The target was a probable 8-oxo-dGTPase (a MutT-like NUDIX hydrolase) from Bacteroidota.

Target sequence: MPKQEISITTDAVIFSTLSNTDYVLLIQRKNDPFKDEWALPGGFLETDETFETGAKRELKEETGLDVKALKQIGVFGAIGRDPRGRTISIAFVGTISSTPKVEAADDAKNAKWWPLNNLPNLAFDHSEIIAKALKAL

Starting binder: NLEEQVEKAWEIVEEFRKNGKTNPKKAAEEILDIFAGHLKGEKAKRFRLILQILLKQYLRNGTREDFIENAEKIIEFIEEQ

All structures and binding changes here were computed by a prediction model, and none was measured.

## Round 1: L49F

Following L49F, predicted binding to the target was reduced. The model could not place the binder reliably with either side chain at this helix 3 position, so contacts offered no explanation. The starting design remained the incumbent.

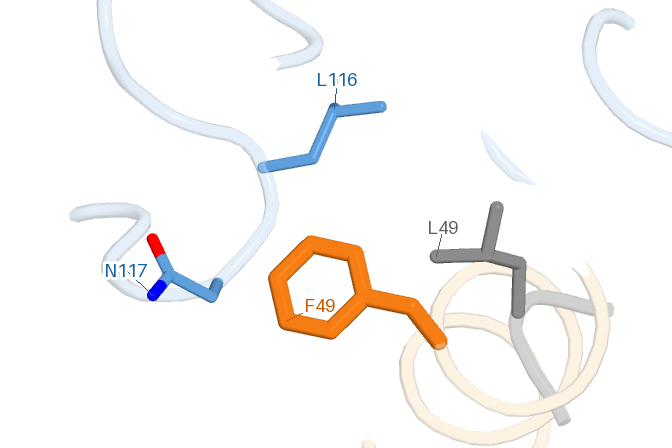
L49F near target L116 and N117, with the old binder laid onto the new pose (old side chain gray, new orange, target residues blue). Each close-up shows one of several predicted models, with close polar atoms joined by dashes; the text follows the consensus of the predictions, so the two can differ.

## Round 2: K45L+Q57L

K45L+Q57L lowered predicted affinity. Two polar side chains on helix 3 became leucines, but the binder's placement stayed uncertain and the loss could not be traced to either. Both were dropped.

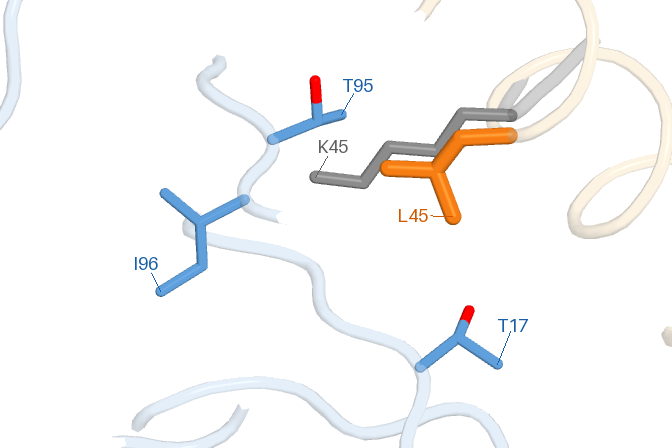
K45L with target T17, T95 and I96, the old binder laid onto the new pose.

## Round 3: K73D

Predicted affinity after K73D increased relative to the incumbent. The binder now docked credibly, although D73, on helix 4, made no lasting contact. Removing a positive charge near target K135 may have eased repulsion. The change was kept.

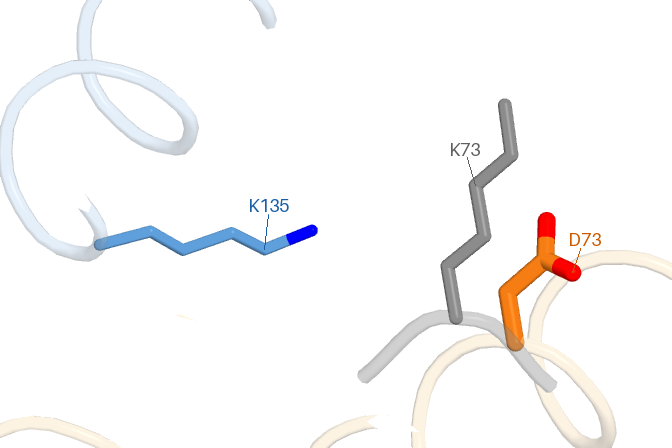
K73D beside target K135.

## Round 4: L49Y+L51M

Incorporating L49Y+L51M boosted predicted affinity, and both were carried forward. Binder L49 had rested against target L116 and N117. Tyrosine preserved those contacts, reached target L134 and hydrogen-bonded to target D22, plausibly suiting a partly greasy, partly polar patch. Binder M51 stayed out of the interface, though its share could not be separated.

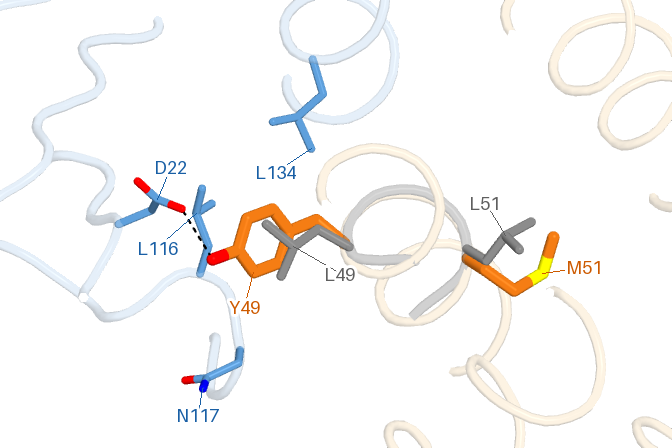
L49Y+L51M with target D22, L116, N117 and L134.

## Round 5: K25P+I50R

Scoring K25P+I50R suggested much poorer binding, and the pair was discarded. The variant had no reliable placement. Binder I50 had packed against target L134 and K135, an awkward setting for a positively charged arginine. Proline might also have disturbed helix 2, where K25 had been clear of the target.

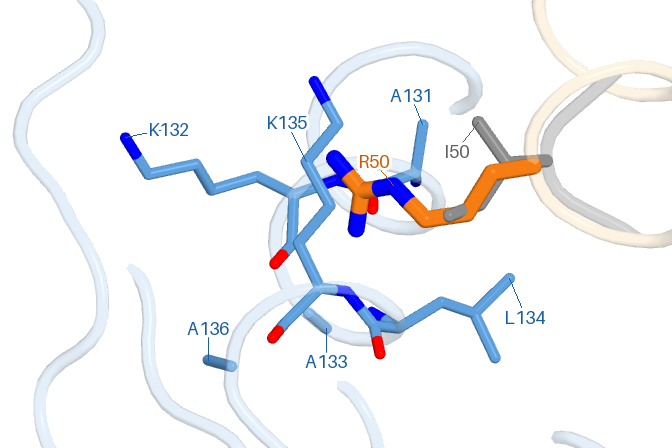
I50R against target A131 through A136, the variant laid onto the earlier pose.

## Round 6: I53M+N70D

Following I53M+N70D, modelled binding fell sharply, so the incumbent stood. Binder M53 retained isoleucine's contacts with target L119, S127 and I130 and added A131, while binder position 70 lost only a glancing touch on target K135. These small shifts did not explain so large a drop.

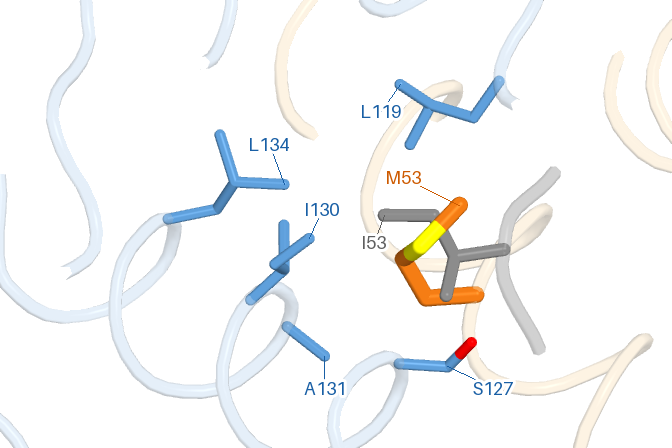
I53M among target L119, S127, I130, A131 and L134.

## Round 7: Y49L+K56Q

Y49L+K56Q greatly lowered predicted affinity and was rejected. Binder L49 still met target L116, N117 and L134, but the hydrogen bond to target D22 went, as did binder K45's salt bridge to it. Binder K56 had hydrogen-bonded to the backbone of target L119, which the shorter, neutral glutamine only grazed. Either change could have mattered.

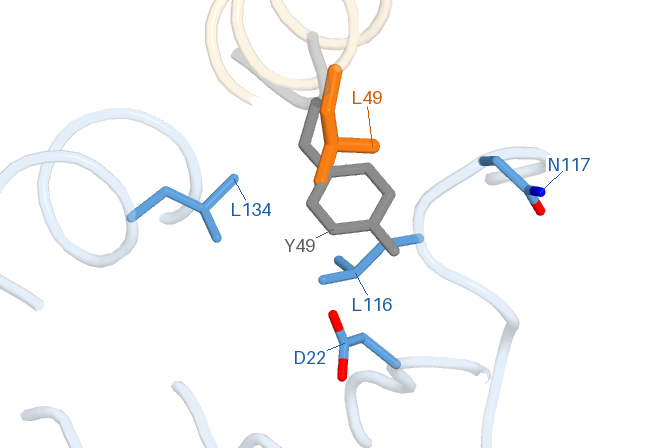
Y49L with target D22, L116, N117 and L134.

## Round 8: I53N+R60S

Expected affinity after I53N+R60S decreased steeply against the incumbent, and neither was kept. The model no longer settled on a pose. Binder I53 had nestled against target L119, S127 and I130, whereas the loop residue R60 merely brushed target N121. A polar asparagine in that largely hydrophobic site seemed the likelier cause.

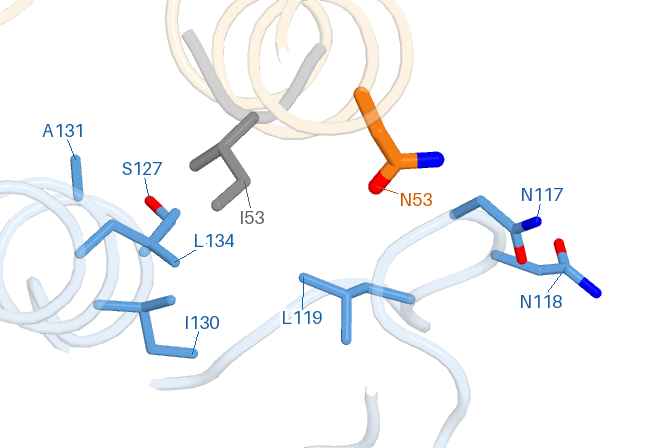
I53N surrounded by target residues including L119, S127, I130 and L134.

## Round 9: V6A+F77W

Incorporating V6A+F77W raised predicted affinity, making this the incumbent. Binder F77, on helix 4, had leaned on target K135. Tryptophan did too, and added a hydrogen bond to that residue's backbone, which its ring NH permits. That offered a possible explanation, though binder V6A, away from the interface on helix 1, was not tested separately.

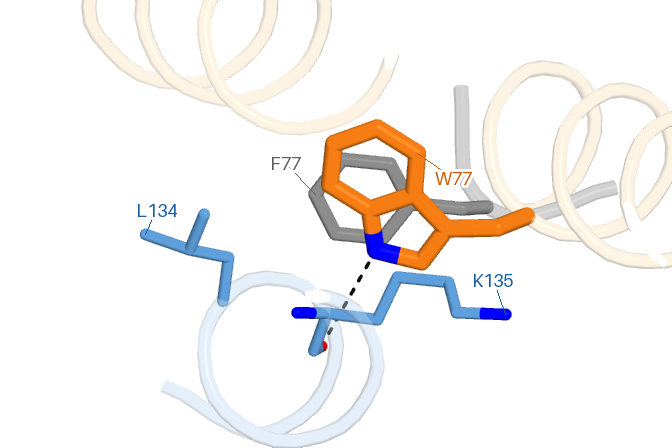
F77W beside target L134 and K135.

## Round 10: Y49L+N61R

Scoring Y49L+N61R suggested better binding, and both were adopted. Binder position 49 gave up target D22 and L134, keeping L116 and N117. In the loop after helix 3, binder N61 had been unengaged. The longer arginine lay against target F34 and hydrogen-bonded to the backbones of target L122 and F124. Binder Q57 also gained contacts with target D125 and E128.

Arginine can both stack on rings and donate to carbonyls, so it probably suited this site. Y49L's presence here also cast suspicion on K56Q in round 7, although the backgrounds differed.

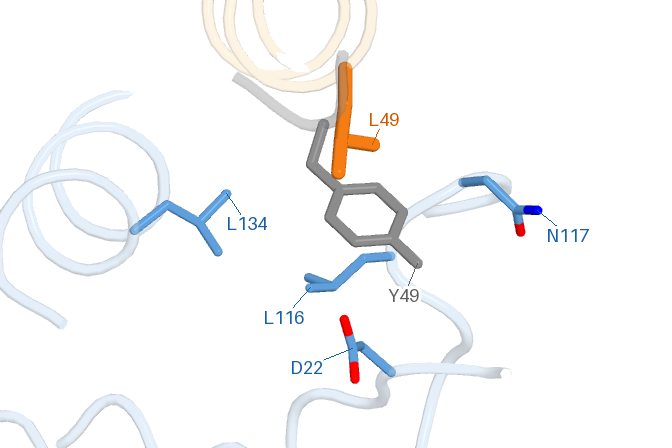
Y49L with target D22, L116, N117 and L134.

## Round 11: R61N+N70D

Following R61N+N70D, predicted binding was greatly reduced, and the incumbent stayed. Asparagine at binder position 61 lost all of arginine's contacts. Binder N70 had been hydrogen-bonded to target E128, but aspartate, which would likely repel that glutamate, made no steady contact. Binder Y58 also lost its bond to E128, so the damage could not be pinned on one change.

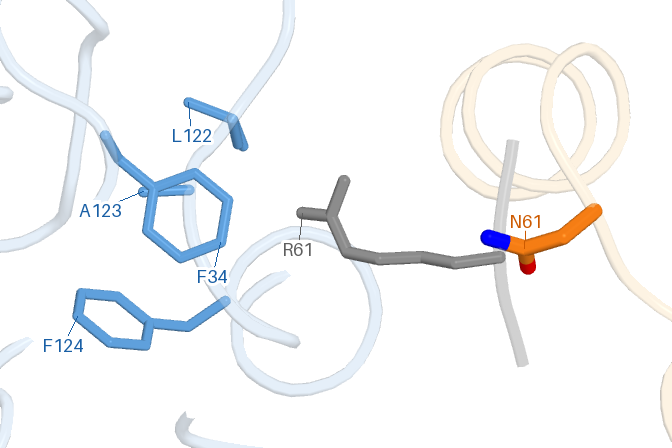
R61N near target F34, L122, A123 and F124.

## Round 12: Y58I+D73E

Y58I+D73E cut predicted affinity heavily and was set aside. Binder Y58 had packed against and hydrogen-bonded to target E128, and isoleucine did neither. Binder Q57's hold also loosened. Binder E73 formed a salt bridge with target K135, which aspartate had only skimmed, but this apparently could not compensate.

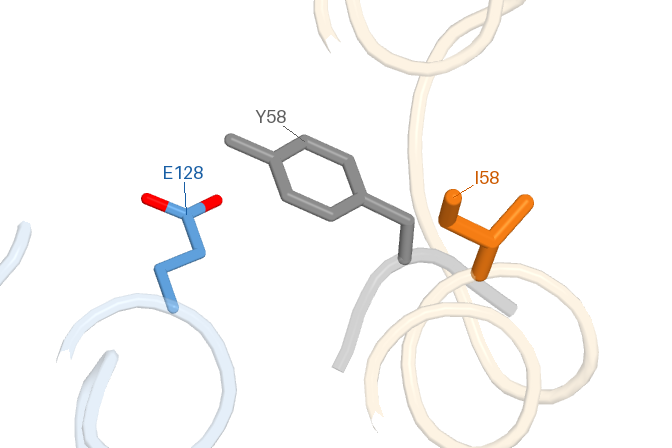
Y58I beside target E128.

## Round 13: I53Y+K56L

Modelled affinity after I53Y+K56L dropped far below the incumbent's, and both were discarded. No dependable pose remained. Tyrosine may have been too bulky for binder I53's site among target L119, S127, I130 and A131. Leucine could not supply binder K56's hydrogen bonds to target N121 and the L119 backbone.

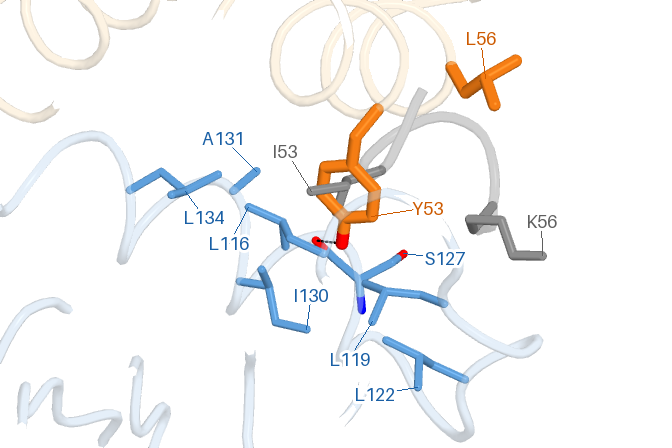
I53Y+K56L with target residues including L119, L122, S127 and I130.

## Round 14: K26E

Incorporating K26E left predicted affinity about the same. Neither side chain at this helix 2 position engaged the target, consistent with the charge reversal mattering little. It was not adopted.

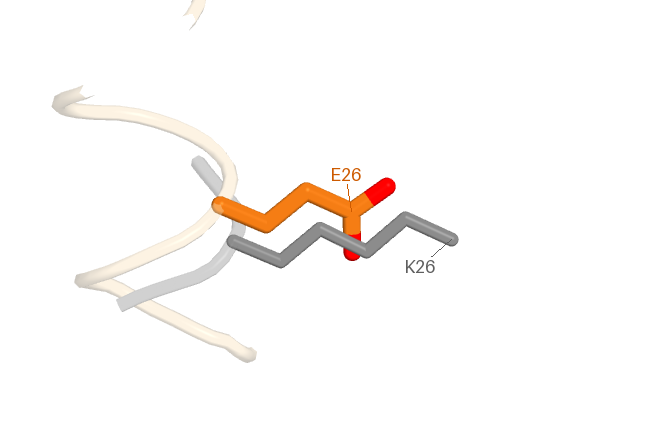
K26E, with no target residue close enough to draw.

## Round 15: L49I+Y58E

Scoring L49I+Y58E suggested far poorer binding, so the incumbent remained. At binder position 49, isoleucine traded target N117 for L134 while keeping L116. Binder E58 lost tyrosine's contacts with target E128, plausibly through like-charge repulsion. Binder I53, L54 and Q57 each lost a contact too, hinting that helix 3 had shifted.

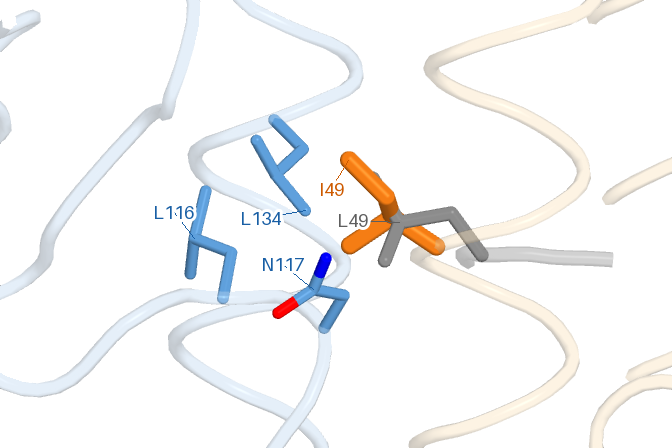
L49I with target L116, N117 and L134.

## Round 16: K26E+E80S

Following K26E+E80S, predicted binding was enhanced, and both were kept. Neither position contacted the target, although binder K25 gained a hydrogen bond to the backbone of target N117. Since K26E alone had done little, the gain pointed to E80S or the combination, by a route the contacts left unclear.

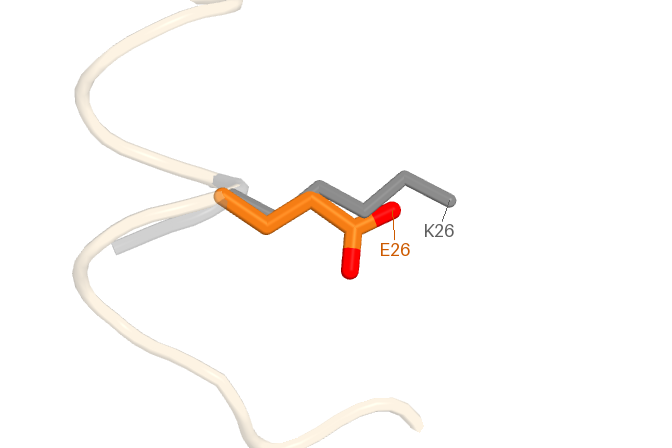
K26E, with no target residue within drawing range.

## Round 17: K8R+Y58F

K8R+Y58F kept predicted affinity roughly unchanged and was not taken up. Binder position 8 stayed off the interface. Binder F58 lost the hydrogen bond to target E128 but packed against it. Set beside isoleucine and glutamate, this suggested that the ring mattered more than the hydroxyl.

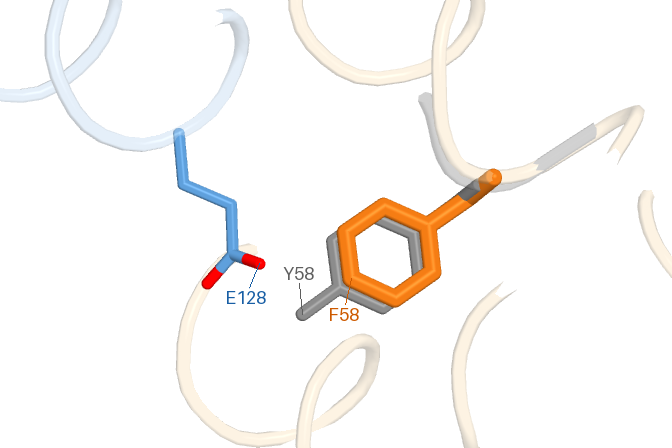
Y58F beside target E128.

## Round 18: G37D+D66R

Expected affinity after G37D+D66R was maintained at about the incumbent's level, and neither was kept. Binder loop position 37 remained out of contact. On helix 4, binder D66 had brushed target A78, whereas arginine formed a salt bridge with target E128, without evident benefit to the pair.

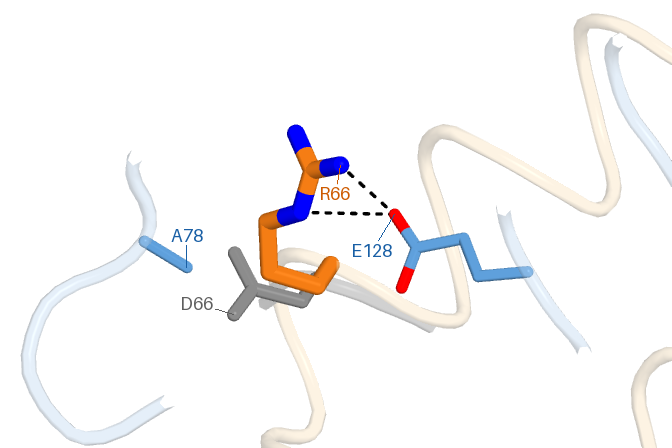
D66R with target A78 and E128.

## The best design and what the target favored

The best design came from round 16 and carried V6A+K26E+L51M+N61R+K73D+F77W+E80S. It had a confidently modelled interface and far better predicted binding than the start.

Final binder: NLEEQAEKAWEIVEEFRKNGKTNPKEAAEEILDIFAGHLKGEKAKRFRLIMQILLKQYLRRGTREDFIENAEDIIEWIESQ

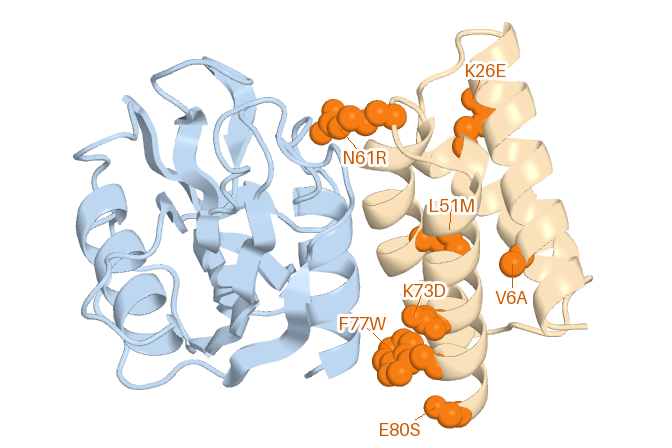
The final complex, with the target pale blue, the binder pale orange and side chains that differ from the start as orange spheres.

The predictions favored a hydrophobic center on binder helix 3, with I53 against target L119, S127, I130 and A131, and I50 against target A131 and L134. Binder position 49, beside target L116 and N117, accepted leucine or tyrosine.

Around that center they favored hydrogen-bond donors. Binder K56, R60 and R61 engaged the target's L119–F124 loop, largely through its backbone, with R61 also on target F34. Binder Q57, N70 and Y58 met target E128, with phenylalanine tolerated at 58. On helix 4, binder I74 and W77 covered target K135, and aspartate was preferred to lysine at 73.

The predictions argued against arginine at binder position 50, replacing I53, K56 or R61, losing the ring at 58, and placing acids at 58 or 70, facing target E128. All those warnings came from paired changes, so each remained an inference.